Substitutions in a nanobody directed at a metal-dependent transcriptional regulator

The target was a metal-dependent transcriptional regulator from Oscillospiraceae.

Target sequence, possibly a single domain: MSAPMSTARLRYLLTIYQLGQGGPVRSVQIADRLDVTRASVNRMLAVLTREQVVQKEHYGRVQLTAQGLELASRCWRQYSDLCQVLESRLDLPAEQLSSQAIAVVADLGPDGVQGILDSVGRPA

Starting nanobody, numbered sequentially along the chain: QVQLVESGGGLVRTGGSLRLSCAASGSDLGILMTKWYRQAPGLQREWIATIYSNGTAKYASSVEGRFTGSRENEETVYLYLNNLEPEDTAVYYCEVQIFGEPKAYWGQGTQVTVSS

A model of the two together, with the target as the first chain:
């Protein structure tokens, strides 16, 4: 359950979370936000559906399951906190913050990320 | 697609206060942080504040203690400008970083003019 996920899967998870705010999302919205093809989106949605993170809805829409929503909300909080740490303490450019924070959350998993956040203290 | 609208600028006397707002149009945005910059005529843009998604903020030394940023909701951030001085006269811009977008978005700016 808490195994690390790929950077790509995390990026899709967080994108669906943000676009839908818990509600349904169309695959074209995901493709536009991530600047990828609809074919690529459909392949990843099939993966996320098999993992029971998303479920299909009417009219070509998808929605996070209860499990997916819990995972996404936790990952979003950790991702956001890492972005703040990286920006405030390491002065990284905004463009790099997203990719670096996503890589850390994906590779360490939620417990590892929380350990980092706890050890560096609260950002100012 | 995503548009930013700064507002709240205007003419104010020295010692006065203003509240600027930065509102992102578009639903379901994943705003990571909002940054405020200002630019006086003929000068380079100066970073003045960053407001993070969790509501915390940091400030440039030139405005610390006088300016306060706050996040109203996911789409709207305020910048409170207090104890304004003529040197604060500038066009104020906001910039937002949105999750999943390769580049930041900028507004058109709002003019702040501080008279003696």
């Amino acid at each position: 359950m808490s195994a690390p996920m790929s950077t790509a899967r995390l990026r899709y998870l967080l994108t669906i979370y943000q676009l839908g705010q818990g509600g349904p999302v169309r695959s074209v919205q995901i493709a536009d936000r991530l600047d990828v093809t609809r074919a690529s989106v459909n392949r990843m949605l099939a993966v996320l559906t098999r993992e029971q993170v998303v479920q299909k809805e009417h009219y070509g829409r998808v929605q996070l399951t209860a499990q997916g929503l819990e995972l996404a909300s936790r990952c979003w909080r950790q991702y956001s906190d890492l972005c703040q740490v990286l920006e405030s303490r390491l002065d990284l450019p905004a463009e790099q913050l997203s990719s670096q924070a996503i890589a850390v959350v994906a590779d360490l998993g939620p417990d590892g990320v929380q350990g980092i956040l706890d050890s560096v203290g609260r950002p100012a | 697609q995503v548009q930013l609208v700064e507002s709240g600028g205007g003419l104010v006397r020295t010692g006065g206060s203003l509240r600027l707002s930065c509102a992102a149009s578009g639903s379901d945005l994943g705003i990571l942080m909002t940054k405020w910059y200002r630019q006086a005529p003929g000068l380079q843009r100066e970073w003045i504040a960053t407001i993070y998604s969790n509501g915390t903020a940091k400030y440039a030394s030139s405005v610390e203690g006088r300016f306060t940023g706050s996040r109203e909701n996911e789409e709207t951030v305020y910048l409170y400008l207090n104890n304004l001085e003529p040197e604060d006269t500038a066009v104020y811009y906001c910039e937002v970083q949105i999750f999943g977008e390769p580049k930041a978005y900028w507004g058109q700016g709002t003019q702040v003019t501080v008279s003696s």

All structures and binding outcomes here were predicted by computation, and none was measured.

The first candidate, L29Y in CDR1 of the nanobody, left predicted binding about the same. Tyrosine only grazed target Q18, Q21 and R33, as leucine had. Elsewhere, binder F99 gained a backbone hydrogen bond to target R33 but lost contact with R11, and binder T56 lost its hydrogen bond to target Q84. The starting design remained the running best.

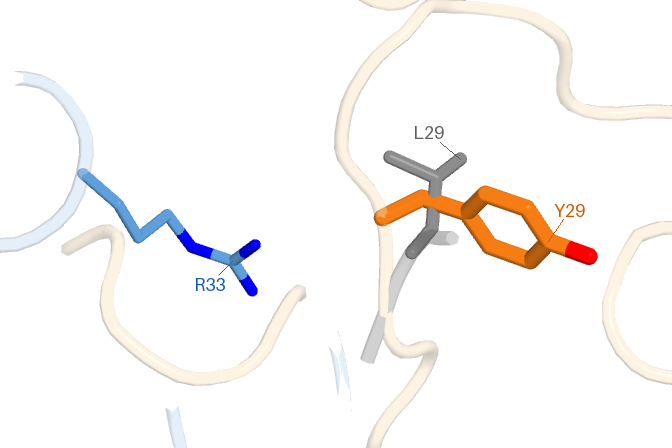
L29Y beside target R33, with the old side chain in gray, the new one in orange and the target in blue. Throughout, dashed lines are the polar contacts of just the one model drawn; the text follows the consensus of the predictions, so the two can differ.

M33N, also in CDR1, was disfavored by the calculation. Methionine had rested against target E87 and L97, whereas asparagine could not be placed reliably. A short polar side chain was probably a poor replacement for that nonpolar contact, though the uncertain structure left this open.

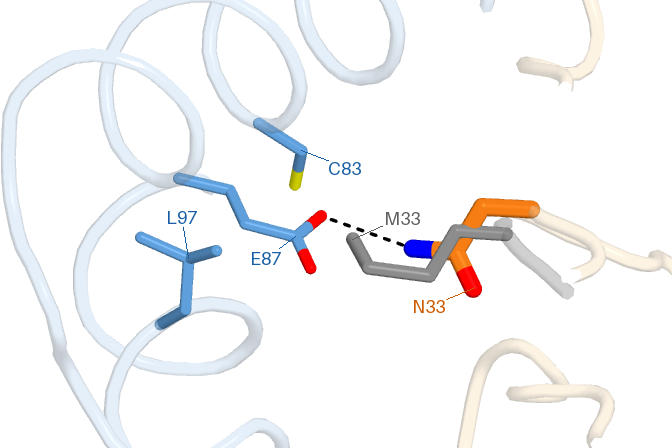
M33N with target C83, E87 and L97.

In CDR3, G100S made no appreciable difference to the prediction. Glycine lay at the fringe of target R33 and L34, and serine merely brushed L34, adding no firm contact.

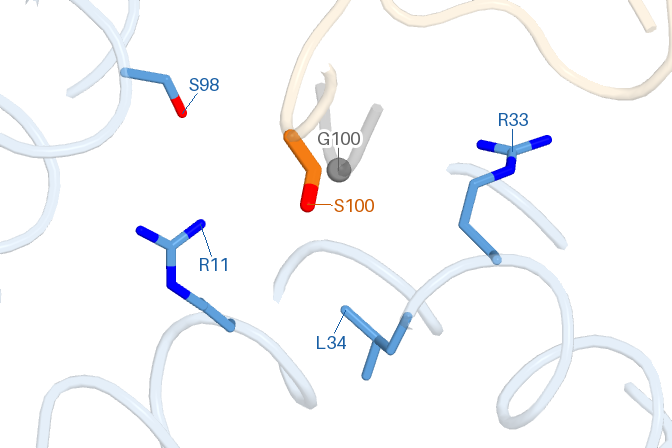
G100S with target R11, R33, L34 and S98.

G100L, at the same position, was predicted to boost binding. Leucine reached target R11 and I102, taking over both contacts from its binder neighbor F99, while binder Y52 stopped packing against target E87. A larger aliphatic side chain apparently filled space that glycine and serine left empty. This candidate became the running best.

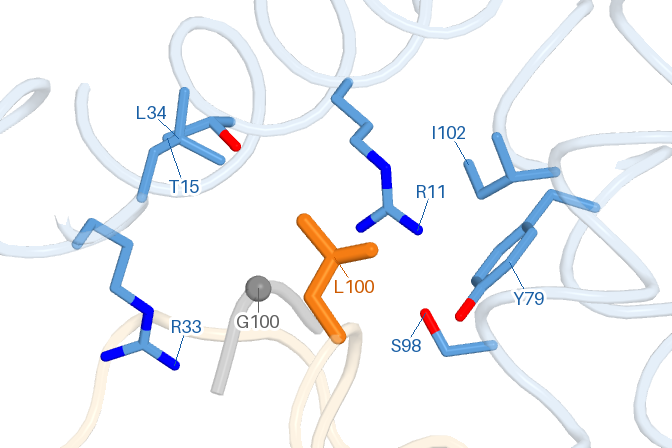
G100L with target R11, Y79, I102 and nearby residues.

The calculation was indifferent to A57T in CDR2. Neither alanine nor threonine made lasting contact with the target, and the substitution was not kept.

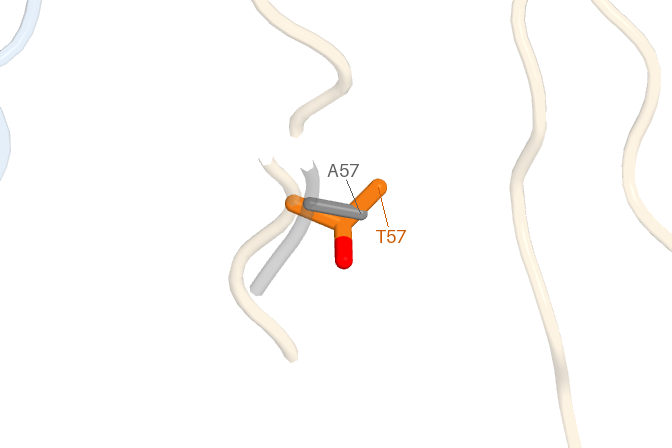
A57T, with no target residue close enough to be drawn.

L29F in CDR1 was favored by the calculation. Where leucine had skimmed target Q18 and R33, the ring settled against both and against L19. Other contacts shifted too: binder L100 gained target L14 and W76, binder F99 exchanged target L14 for S80, and binder L32 came away from target W76 and Y79.

The flat, nonpolar ring plausibly suited a surface made of a leucine and the aliphatic stems of glutamine and arginine. Tyrosine had brought no such gain, perhaps because of its hydroxyl, but it had been tried before G100L was present, so the comparison was imperfect. The running best became L29F/G100L.

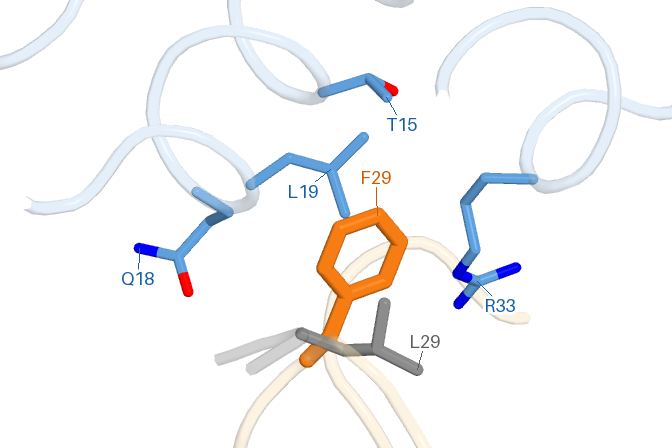
L29F with target T15, Q18, L19 and R33.

Next door, D28G produced essentially no change in predicted binding and was not carried forward. Removing the aspartate side chain removed its contact with target L19, which suggested that this contact was worth little.

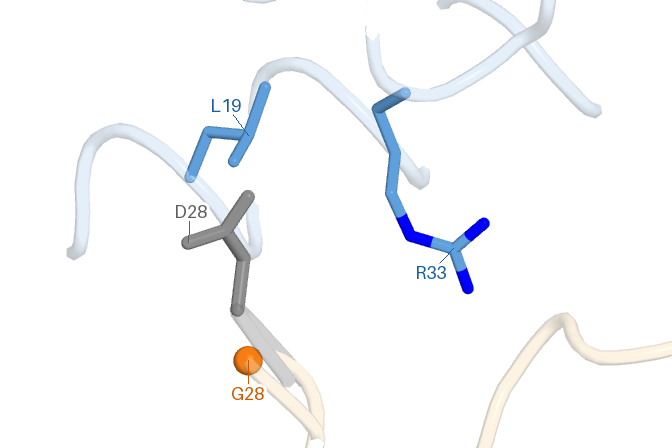
D28G with target L19 and R33.

P102N in CDR3 was predicted to boost binding greatly. Proline had made only glancing contact with target A94 and E95. Asparagine lay against E95 and hydrogen-bonded to the target backbone at S98 and S99, with further hydrogen bonding to S99, although binder M33 lost its contact with target L97.

Here the target passed from a loop into a helix, where backbone groups often lack partners. An amide can both donate and accept hydrogen bonds, which the proline ring cannot, and this likely accounted for the gain. The running best became L29F/G100L/P102N.

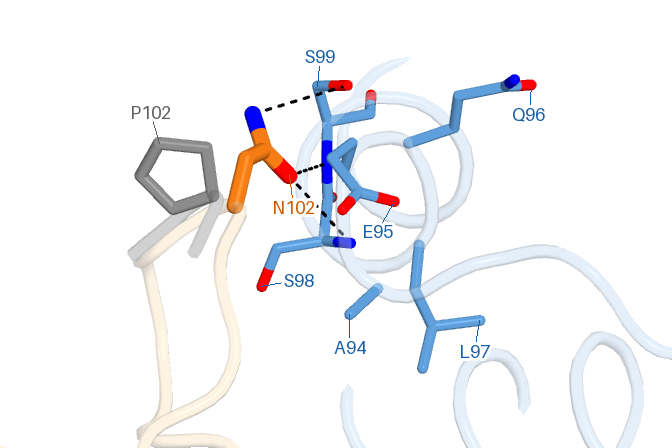
P102N with the target stretch from A94 to S99.

The calculation strongly disfavored L32I in CDR1. Both isomers sat against target C83, and binder M33 even regained target L97, so the contacts did not explain the loss. Branching closer to the backbone may have strained the loop.

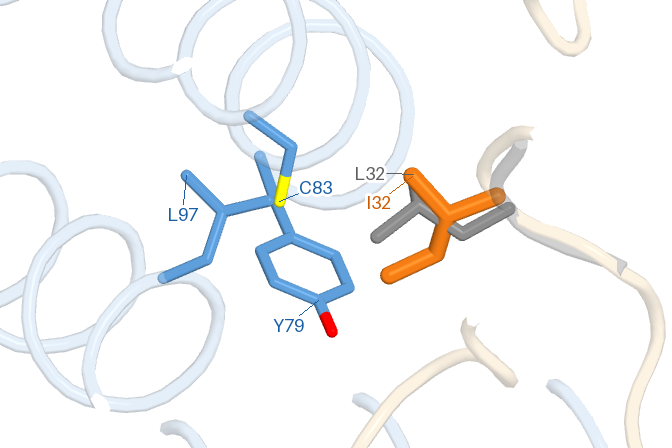
L32I with target Y79, C83 and L97.

Y52F in CDR2 was predicted to diminish binding. Tyrosine had leaned on target Q84 and hydrogen-bonded to E87. Phenylalanine contacted both but, lacking the hydroxyl, lost the bond. Nonpolar contact seemed a poor exchange for a donor beside that carboxylate.

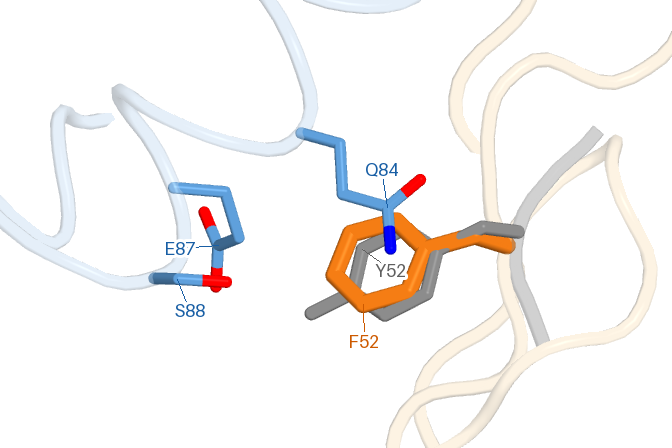
Y52F with target Q84, E87 and S88.

F99L in CDR3 was heavily disfavored by the calculation. Phenylalanine had spanned target W76, Y79 and S80 along a helix face, and leucine held only W76. Renewed contact between binder M33 and target L97 did not compensate. This largely aromatic patch appeared to need the breadth of a ring.

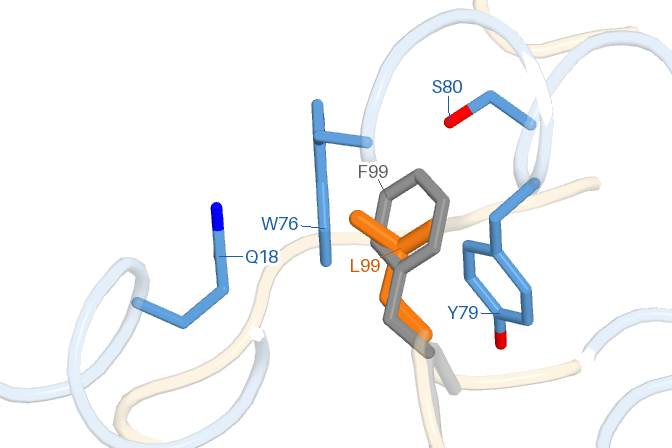
F99L with target Q18, W76, Y79 and S80.

With E101H, also in CDR3, predicted binding diminished. Glutamate had only skirted target A94 and S98 in the running best, and histidine only S98. The clearer change was at binder N102, which lost its contact with target E95 and hydrogen bonds to the S98 backbone and to S99. Binder D28 and M33 gained target R33 and L97, respectively, but the disturbance of N102 probably mattered more.

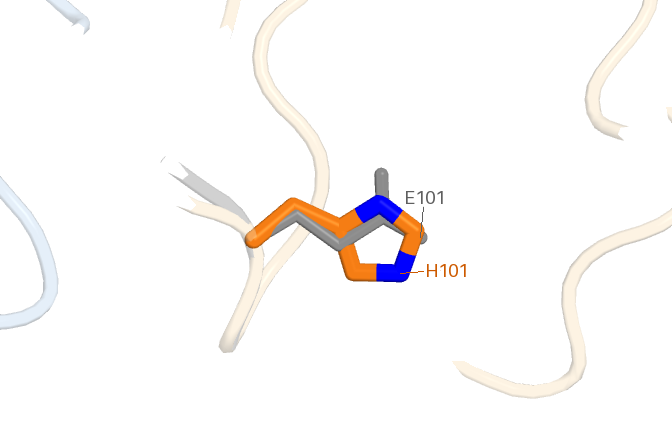
E101H, with no target residue near enough to be shown.

E101K was predicted to diminish binding sharply. Lysine found no stable partner, and the surrounding contacts shifted: binder F29 lost target R33, binder F99 lost target S80, and binder L100 lost target L14. In return, binder L32 reached target W76 and Y79, and binder N54 hydrogen-bonded to target D81. Since E101 had formed a salt bridge with target R33 in the starting design, the reversed charge may have been repelled by that arginine and unsettled the loop.

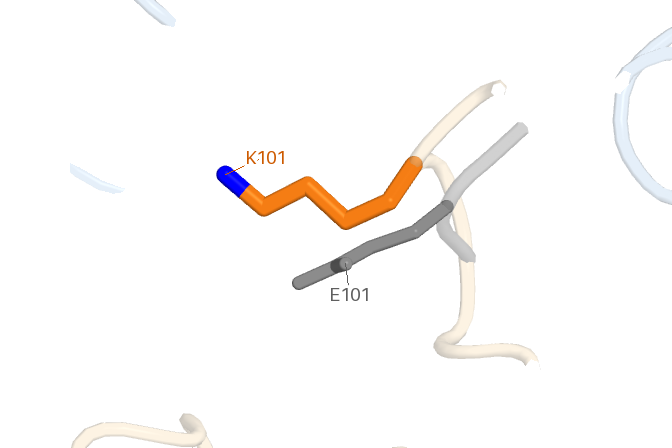
E101K, with no target residue within drawing range.

Back in CDR2, the calculation strongly disfavored Y52Q. Glutamine preserved both the contact with target Q84 and the hydrogen bond to E87, yet hydrogen bonds from binder T56 to target Q84 and from binder N102 to target S99 disappeared. Taken with Y52F, this suggested that the position needed both the polar tip of tyrosine and its rigid ring.

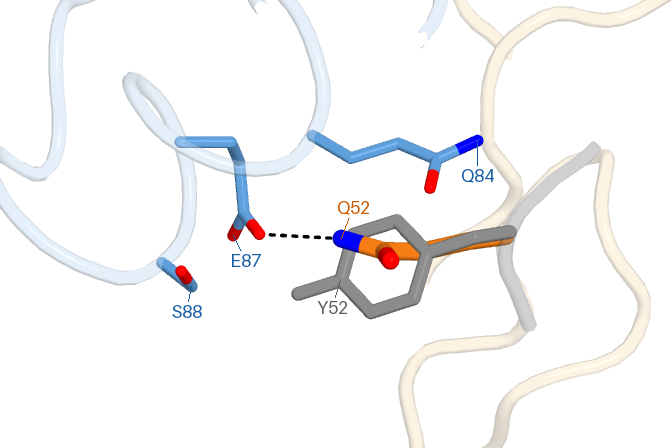
Y52Q with target Q84, E87 and S88.

F99M in CDR3 was disfavored by the calculation. Like leucine, methionine kept target W76 and gave up Y79 and S80, again pointing to a need for the ring. Binder M33 regained target L97, and binder Q97 added a hydrogen bond to the backbone of target A94, which may have helped make the penalty smaller than with leucine.

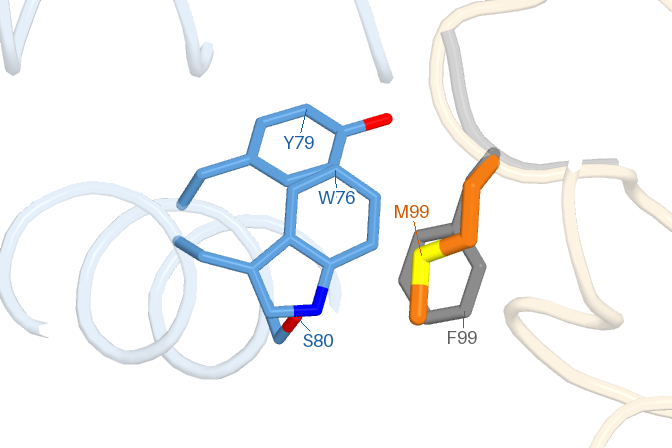
F99M with target W76, Y79 and S80.

The neighboring substitution L100M came out about level with the running best. Methionine retained leucine's contacts with target L14, W76 and Y79 and added R11 and I102. Its backbone still hydrogen-bonded to target Y79, but no longer to S98. Binder S53 gained a hydrogen bond to target S80, while binder F29 lost target L19. The gains and losses seemingly cancelled, and leucine stayed.

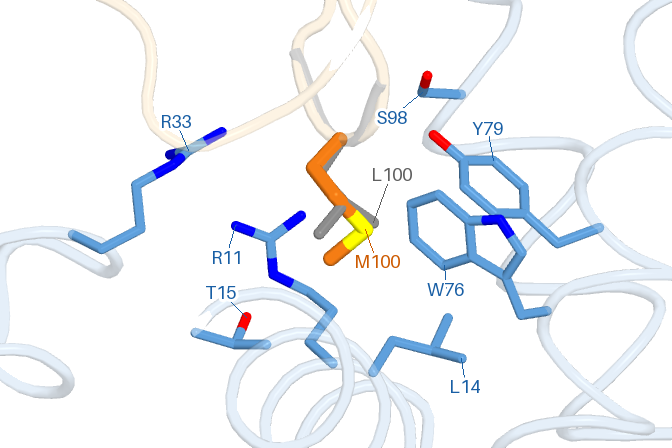
L100M with target R11, L14, W76, Y79, S98 and nearby residues.

K35D, at the end of CDR1, was predicted to diminish binding severely. Lysine had lain along target E87 and formed a salt bridge with it, whereas aspartate made no persistent contact. The likely cause was the loss of that ion pair, compounded by placing a negative charge near the glutamate.

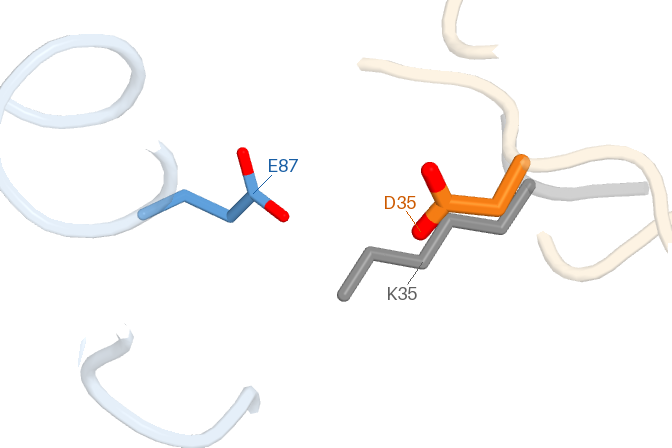
K35D with target E87.

L100H in CDR3 was strongly disfavored by the calculation. Histidine left target L14, W76 and Y79 for R11 and L34, hydrogen-bonding to R11 and keeping the backbone bond to S98 but not to Y79. Binder F29 also lost its hold on target Q18, L19 and R33. New contacts from binder L32, N54 and F99 to target Y79, D81 and L14, respectively, did not make up for this. The polar ring appeared ill suited to a site that accepted leucine and methionine.

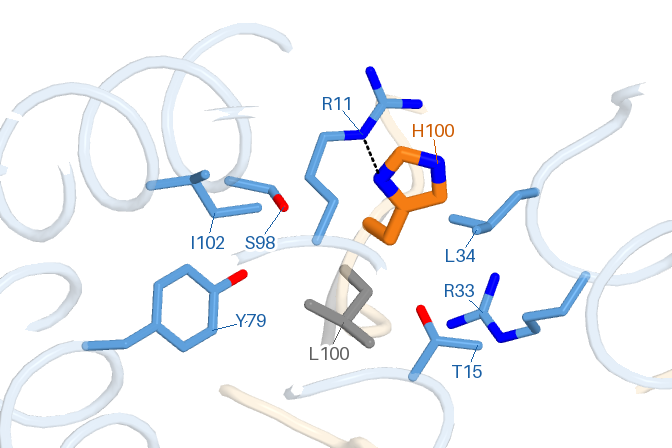
L100H with target R11, L34, Y79, S98 and nearby residues.

D28G in CDR1, tried again with P102N now present, was once more neutral in the prediction and was not kept. Glycine gave up target L19 and only brushed Q18, while binder F29 gained a backbone hydrogen bond to target Q18, possibly offsetting the small loss.

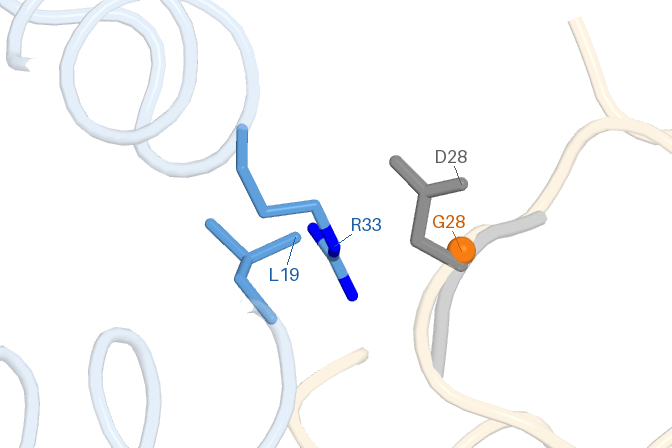
D28G with target L19 and R33.

The best design overall was L29F/G100L/P102N. The calculation favored it by a wide margin over the starting nanobody and modelled its interface with confidence.

Final sequence: QVQLVESGGGLVRTGGSLRLSCAASGSDFGILMTKWYRQAPGLQREWIATIYSNGTAKYASSVEGRFTGSRENEETVYLYLNNLEPEDTAVYYCEVQIFLENKAYWGQGTQVTVSS

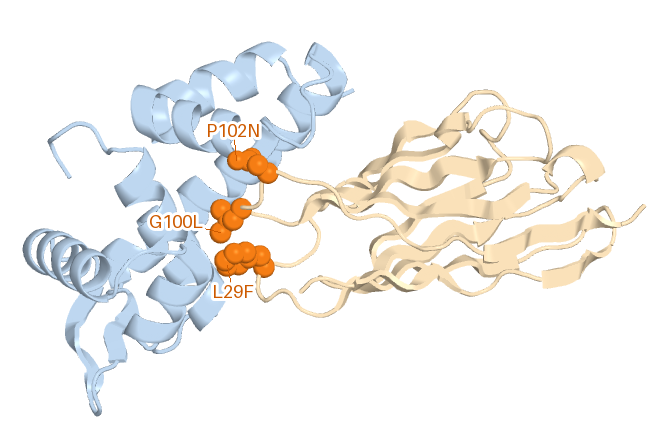
The whole final complex, with the target in pale blue, the binder in pale orange and the L29F/G100L/P102N side chains as orange spheres.

For this target, the predictions favored a CDR3 that combined nonpolar packing with hydrogen bonding. That meant phenylalanine at binder position 99 across target W76, Y79 and S80, leucine or methionine at 100 against target L14, W76 and Y79, and asparagine at 102 to bond with target S98 and S99. In CDR1 they favored phenylalanine at 29 against target Q18, L19 and R33, leucine at 32 by target C83, and methionine at 33 by target E87. That glutamate was best served by binder K35 and Y52. Binder N54 and T56 hydrogen-bonded to target Q84, and binder Q97 contacted target A94, though these were never varied.

The substitutions tried at binder positions 28 and 57 mattered little. The predictions argued against reversing the charge at 35 or 101, removing the ring at 52 or 99, dropping the hydroxyl at 52, and placing isoleucine at 32, asparagine at 33 or histidine at 100 or 101. Glutamate remained preferred at 101 despite its scant direct contact, so a lightly engaged residue was not necessarily free to change.